Side-chain replacements in a minibinder against a bacterial hemerythrin domain-containing protein

Target, a bacterial hemerythrin domain-containing protein (possibly a single domain of it): MLISDFLKDQHGHCDRLFAAAEQAVERGDWTQARQSSDAFIRDTLHHFQIEEEALFPALEQAMGHSQGPTQVMRMEHSDMRQLIEDLQQAIQQQDRNAFAGHCDTLMIMLQQHNAKEEQILYLMADRMLDDQAEQLIQQFSQQPSQDGTAA

Starting design, a minibinder of 91 residues: SLSDYIEKAAVYREQEGDDVTISVLFRTKKGNIFLVILKYNLKDPTTADVKSKNVDRPEDPKIEILPLKGGADDAINVLIKAIKKFIEEND

Predicted structure:
Amino acid sequence: MLISDFLKDQHGHCDRLFAAAEQAVERGDWTQARQSSDAFIRDTLHHFQIEEEALFPALEQAMGHSQGPTQVMRMEHSDMRQLIEDLQQAIQQQDRNAFAGHCDTLMIMLQQHNAKEEQILYLMADRMLDDQAEQLIQQFSQQPSQDGTAA
Amino acid sequence: SLSDYIEKAAVYREQEGDDVTISVLFRTKKGNIFLVILKYNLKDPTTADVKSKNVDRPEDPKIEILPLKGGADDAINVLIKAIKKFIEEND
Repeated sequence: MLISDFLKDQHGHCDRLFAAAEQAVERGDWTQARQSSDAFIRDTLHHFQIEEEALFPALEQAMGHSQGPTQVMRMEHSDMRQLIEDLQQAIQQQDRNAFAGHCDTLMIMLQQHNAKEEQILYLMADRMLDDQAEQLIQQFSQQPSQDGTAA
Repeated sequence: SLSDYIEKAAVYREQEGDDVTISVLFRTKKGNIFLVILKYNLKDPTTADVKSKNVDRPEDPKIEILPLKGGADDAINVLIKAIKKFIEEND
């Protein structure tokens, strides 16, 4: 399995959860909206974490520096984490207008972010980290939660 | 034009304090993946540091210091020329 295939599959999984949350809010189903949003947030933050803790450091080590694509992706993760917090508040308050606005912004940011990764960055990872691919995918699958697992 | 040689590309822009970095990661039609990074300082935009690497080769990046004759406004033109030169020499 390629690094790109694994991570692209995670993008598709998160996209489907996001769409489910949007549809639930559109029809006023706040129980399903919360369930789908919670799953989206959990799995998206996990995806960011494995990139920041495993993929990006491996790429930076292979490049010999941390400037360029990986640093930009980290900055975009930070921006999207803030927007995810705003989305959580809108769901908690059942504020349809705030949710719609945050969703529109997050959808654009996430689509552009994921495209930059899928188009070429993950391909670079497949080539530079080929000898580590199995180990990294194992690590992605075992990713401990951020320090002090909540579960 | 660059479209004659490049199949896919992504552009990454960042600013950290006064340092501006513009990176282009691209795949050529011959299948090579190249990374070209241009960095300059907003308070002294007279030169840019340019790092160019063939991702498929173990060699360290090519490092150049190139003039920005038009200051910060010249950065994109300098980056495009560095990309063209790197393709000519390494593709």

The site was a mostly helical surface of the target, with a nonpolar patch formed by P69, V72, M73, I120, L121, L123, M124 and M128, and with the polar Q71 and the positively charged K116 and R127 alongside. The starting binder faced it with a β-sheet. Its first strand presented Y12 and E14, its second L25 and R27, and its third G31, I33 and L35, while a loop supplied V55 and D56.

All structures and binding outcomes here were computed, with no experimental measurements behind them. Each variant was made from, and compared with, the best design up to that point, called the reference. The starting design was the first reference.

The variant with L to Y at position 25 was predicted to bind the target far worse. In the reference, binder L25 reached from the second strand to the target's I120, L121 and M124, an aliphatic side chain among nonpolar partners. With tyrosine the complex could not be modelled with confidence, so there were no reliable new contacts to compare. A plausible inference was that the rigid ring and its hydroxyl were too bulky and too polar for this spot. Leucine stayed.

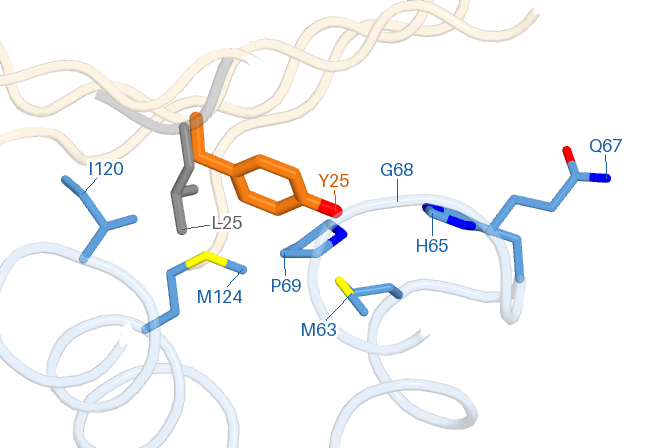
L to Y at binder position 25, with the old side chain in gray, the new one in orange, and target residues including P69, I120 and M124 in blue. In every panel, a dashed line is a polar contact in that particular model; the description keeps to bonds found in a majority of the models.

The read on S to A at position 23 was a probable large loss in predicted affinity. Binder S23, also on the second strand, only grazed the target's G68 and P69, yet the alanine variant had no dependable placement on the target. Such light contact did not explain so large an effect from removing a hydroxyl. The replacement was dropped.

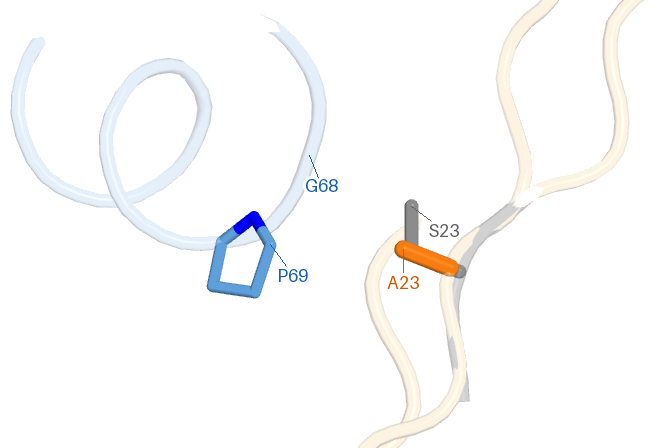
S to A at position 23, with the variant laid onto the earlier design's pose beside target G68 and P69.

For I to E at position 33, predicted binding deteriorated sharply relative to the reference. Binder I33, on the third strand, had rested against the target's L123 and R127. A glutamate might seem a natural partner for that arginine, but no trustworthy arrangement of the complex emerged. The position probably needed a nonpolar side chain to cover the leucine and the hydrocarbon part of the arginine, where a carboxylate would be costly to strip of water. Isoleucine was retained.

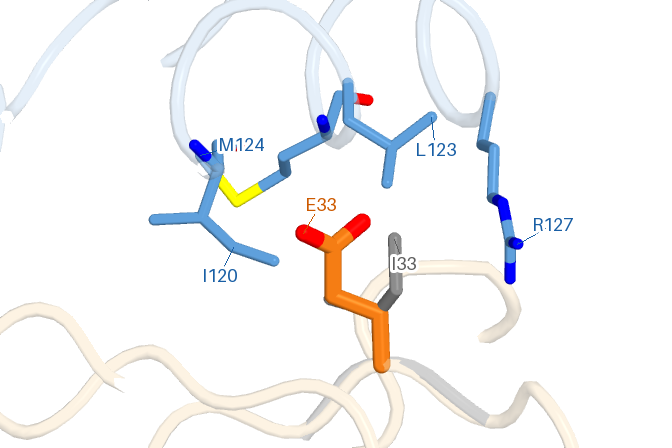
I to E at position 33, superimposed on the earlier design's pose, with target I120, L123, M124 and R127.

The variant with L to I at position 25 was expected to bind the target worse. Like the leucine, binder I25 touched the target's I120, L121 and M124. It also reached target P69, as did binder S23, so the contacts alone did not account for the decline. Isoleucine branches closer to the backbone than leucine and may have fitted the same space less comfortably. Together with the tyrosine result, this suggested that shape mattered here as well as nonpolar character, and the reference kept L25.

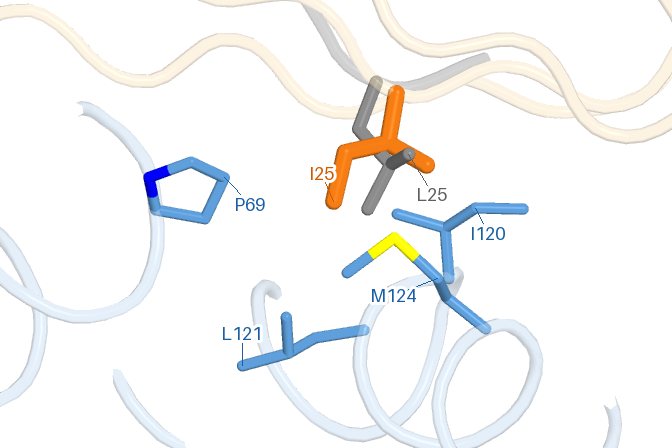
L to I at position 25, shown with target P69, I120, L121 and M124.

On Y to F at position 12, the prediction pointed to a gain in affinity. Binder Y12, on the first strand, had lain against the target's P69, V72, M73 and K116 and made a hydrogen bond to the K116 backbone. Phenylalanine gave up that bond but kept the same neighbours, and binder A10 now met target K116 as well. The ring appeared to be the useful part, while the hydroxyl may have cost more to bury than its hydrogen bond repaid. This variant became the reference.

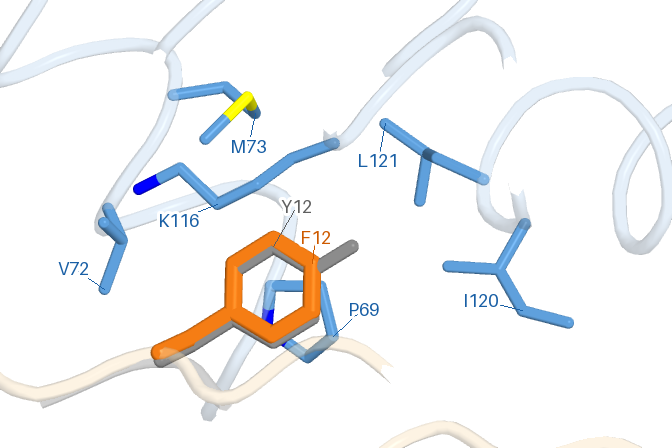
Y to F at position 12, among target residues including P69, V72, M73 and K116.

With F to V at position 26, modelled binding remained about level with the reference. Both side chains made only glancing contact with the target's I120. Neighbouring residues on a strand point to opposite faces, so this one probably faced away from the surface that binder L25 engaged. Elsewhere, binder L25 gained contact with target P69, binder I33 with target M124, and binder K53 hydrogen-bonded to the backbone of target M63. Target R127 was no longer close to binder R27, but lost its packing against binder D56. These shifts brought no clear net benefit, and F26 stayed.

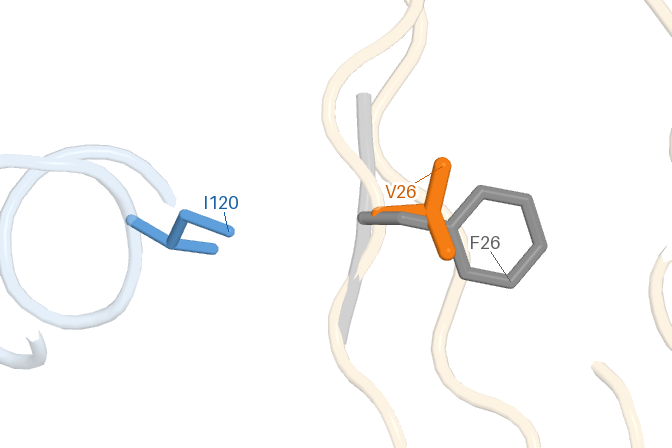
F to V at position 26, shown with target I120.

The variant with E to Y at position 14 was predicted to bind the target about as well as the reference. Binder E14, on the first strand, had lain along the target's Q71, V72 and M75. Tyrosine kept Q71 and M75 but lost V72, while binder I33 picked up target M124. That an acid and an aromatic residue fared alike suggested a tolerant position where negative charge was not essential. The replacement was not carried forward.

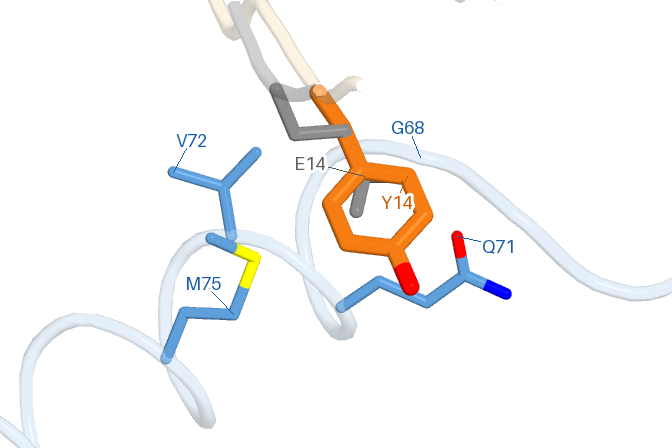
E to Y at position 14, beside target G68, Q71, V72 and M75.

The computed verdict on R to K at position 27 was a probable gain in affinity. Binder R27, on the second strand, had held its positive charge near the target's R127. Lysine is also positive, but in this model it avoided that close approach and merely brushed the target's I120 and L123. Binder K8 came to rest on target L123, binder I33 on target M124, and binder K53 formed a hydrogen bond to the backbone of target M63. Relief of charge repulsion was a likely cause, perhaps letting the sheet settle more closely. The variant, carrying F12 and K27, became the reference.

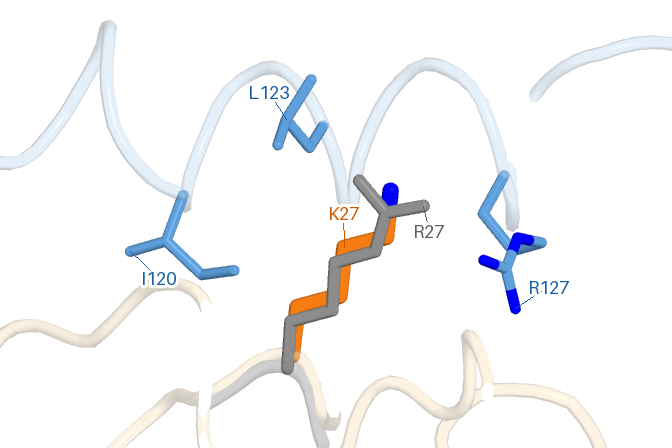
R to K at position 27, with target I120, L123 and R127.

For F to S at position 12, predicted binding fell far below that of the reference. The binder's phenylalanine had covered the target's P69, V72, M73 and K116, and with serine the binding mode became uncertain. A small polar side chain presumably left that largely nonpolar space unfilled. Set beside the tyrosine comparison, this pointed to a need for a large hydrophobic group, and F12 was kept.

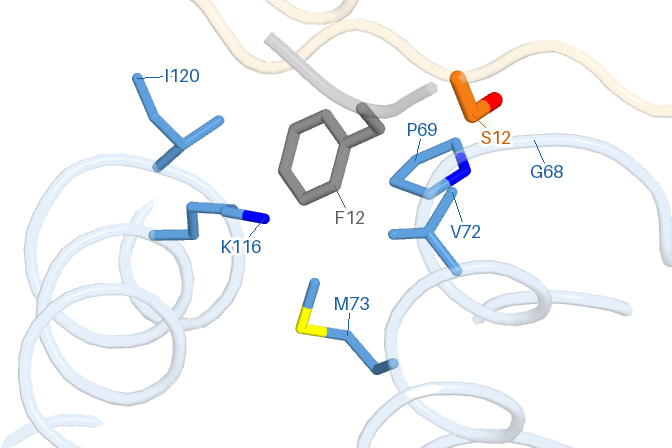
F to S at position 12, with target residues including P69, V72, M73 and K116.

The variant with K to W at position 8 was computed to bind the target far worse. Binder K8, on the first strand, had leaned on the target's L123, presumably through its methylene chain. Tryptophan offered more nonpolar surface, but the variant could not be placed reliably on the target. Its broad, rigid ring may not have fitted where a slender, flexible chain did. Lysine remained.

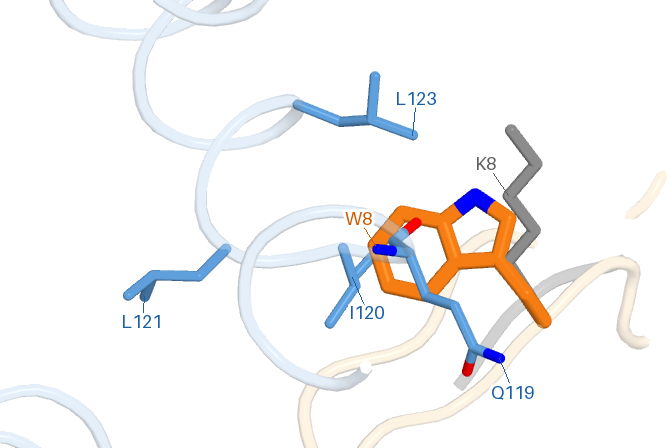
K to W at position 8, overlaid on the earlier design's pose, with target Q119, I120, L121 and L123.

The read on I to H at position 33 was a probable steep loss in modelled affinity. In this reference, binder I33 touched the target's L123, M124 and R127. Histidine kept M124 and R127 and added a hydrogen bond to the arginine, but let go of L123. Binder K8 also left target L123, binder I37 left target Q67, and the backbone of binder G31 lost its hydrogen bond to target R127. As with glutamate, a polar group seemed a poor substitute for aliphatic packing, even when it found a partner. The reference was unchanged.

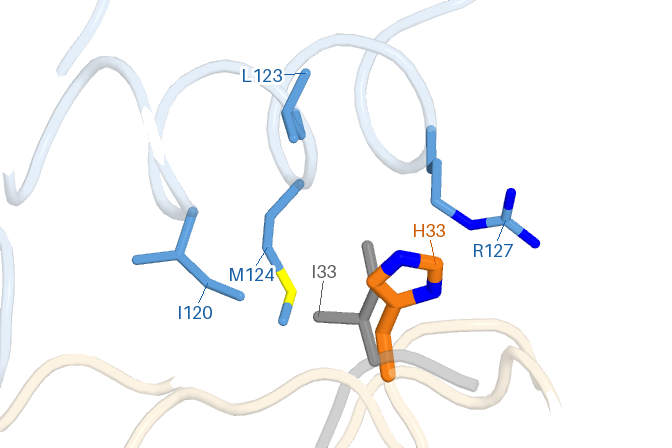
I to H at position 33, shown with target I120, L123, M124 and R127.

With V to E at position 55, expected binding deteriorated greatly relative to the reference. Binder V55 sat in a loop against the target's M124 and M128, and glutamate kept only M124. Nearby, binder K53 lost its hydrogen bonds to target H65 and the backbone of target M63, and binder P58 lost contact with that methionine. Binder K27 also came near the like charge of target R127. Placing a carboxylate against methionines probably unsettled the whole loop, and valine was retained.

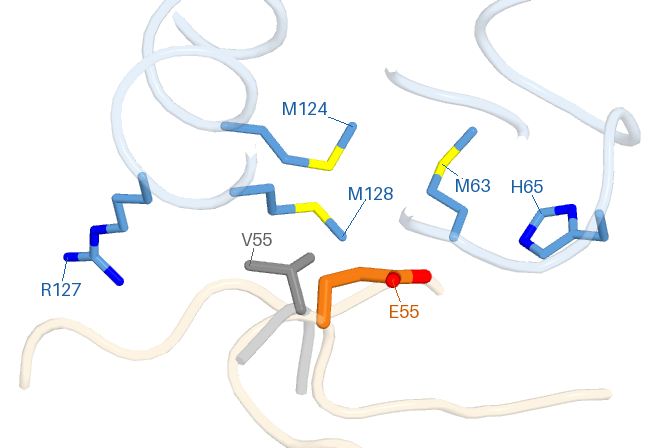
V to E at position 55, with target M63, H65, M124, R127 and M128.

The variant with P to Q at position 58 was predicted to bind the target much worse. Binder P58, in the same loop, had nestled against the target's A62, M63 and M128, whereas glutamine found no lasting contact. Binder K8 lost target L123, binder I33 lost target M124, and binder K53 lost its bond to the backbone of target M63, while binder K27 approached target R127. Proline likely supplied both a compact nonpolar surface and a restraint on the loop's shape, though this variant could not separate those roles. P58 stayed.

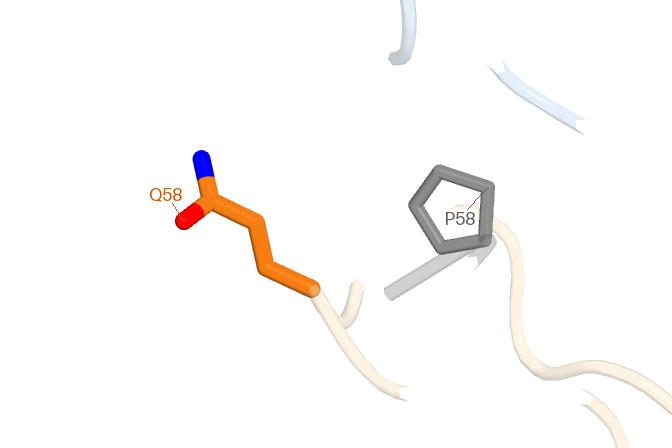
P to Q at position 58, with the old binder laid onto the new pose and no target residue drawn.

On K to R at position 8, the prediction indicated a loss in affinity. The arginine traded lysine's contact with target L123 for contact with target Q119 and a hydrogen bond to its backbone. Meanwhile binder I33 parted from target M124, binder K53 lost its hydrogen bonds to target M63 and H65, and binder K27 drew close to target R127. The new bond may have favored a less suitable seating of the sheet. Since neither arginine nor tryptophan matched lysine, a slim side chain seemed to matter, and positive charge alone was not enough. K8 was kept.

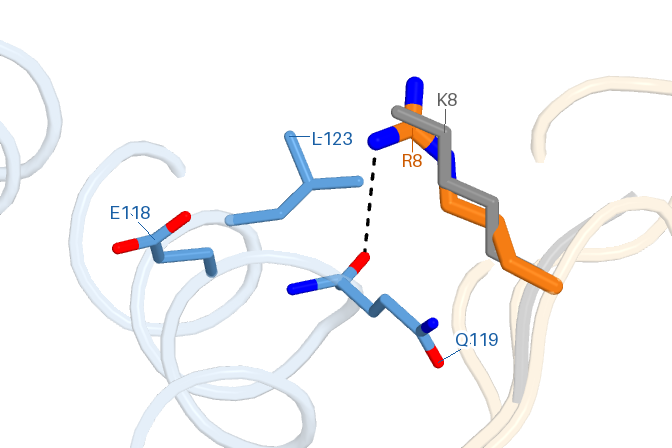
K to R at position 8, beside target E118, Q119 and L123.

For K to Y at position 53, predicted binding improved relative to the reference. Binder K53, on the fourth strand, had touched the target's M63 and hydrogen-bonded to its backbone and to target H65. Tyrosine gave up the backbone bond, but lay against both M63 and H65 and still made a hydrogen bond to the histidine. Elsewhere, binder I33 lost contact with target M124. The ring probably offered these neighbours a broader, less mobile surface while keeping a polar tip. This variant became the reference.

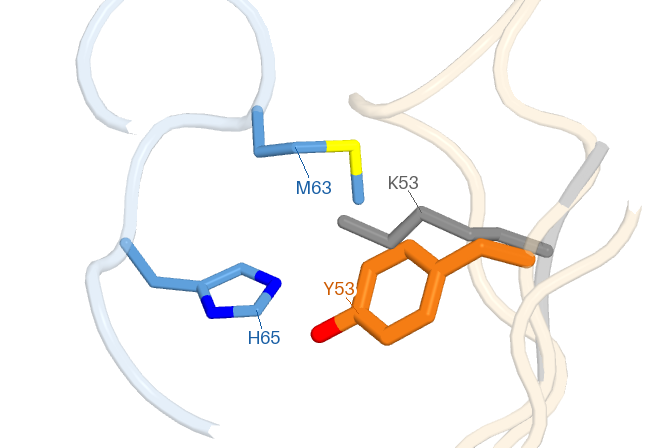
K to Y at position 53, shown with target M63 and H65.

The best design overall combined Y to F at position 12, R to K at position 27 and K to Y at position 53. It was predicted to bind far better than the starting design, and its interface was modelled with confidence.

Final design: SLSDYIEKAAVFREQEGDDVTISVLFKTKKGNIFLVILKYNLKDPTTADVKSYNVDRPEDPKIEILPLKGGADDAINVLIKAIKKFIEEND

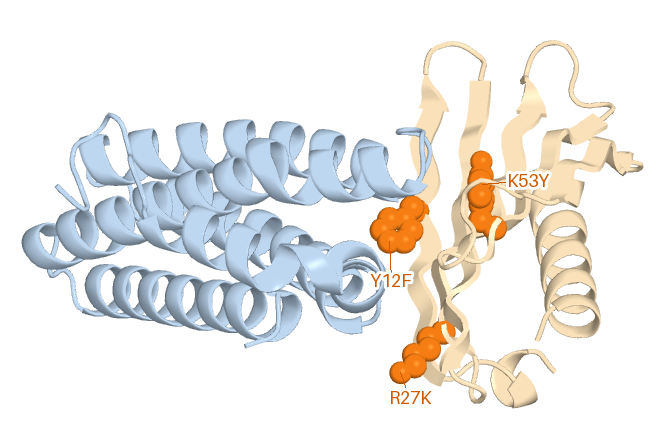
The whole final complex, with the target in pale blue, the binder in pale orange, and the side chains that differ from the start as orange spheres.

Taken together, the predictions favored a binder that covered the target's nonpolar patch with closely fitting side chains. On the sheet, that meant phenylalanine at position 12 against target P69, V72, M73 and K116, leucine at 25 against target I120, L121 and M124, and isoleucine at 33 against target L123 and R127. Tyrosine at 53 suited target M63 and H65, and the compact binder residues V55 and P58 suited the surrounding methionines. In the final model, target R127 was met by a salt bridge from binder D56 and a hydrogen bond from the backbone of binder G31, though neither position was varied. Lysine was preferred to arginine at binder positions 8 and 27, and serine to alanine at 23 for unclear reasons, while 14 and 26 tolerated the replacements tried.

The predictions disfavored polar or charged replacements at binder positions 12, 33, 55 and 58, bulky rings at 8 and 25, altered branching at 25, and positive charge close to target R127. A new hydrogen bond did not make up for the loss of well-fitted nonpolar packing.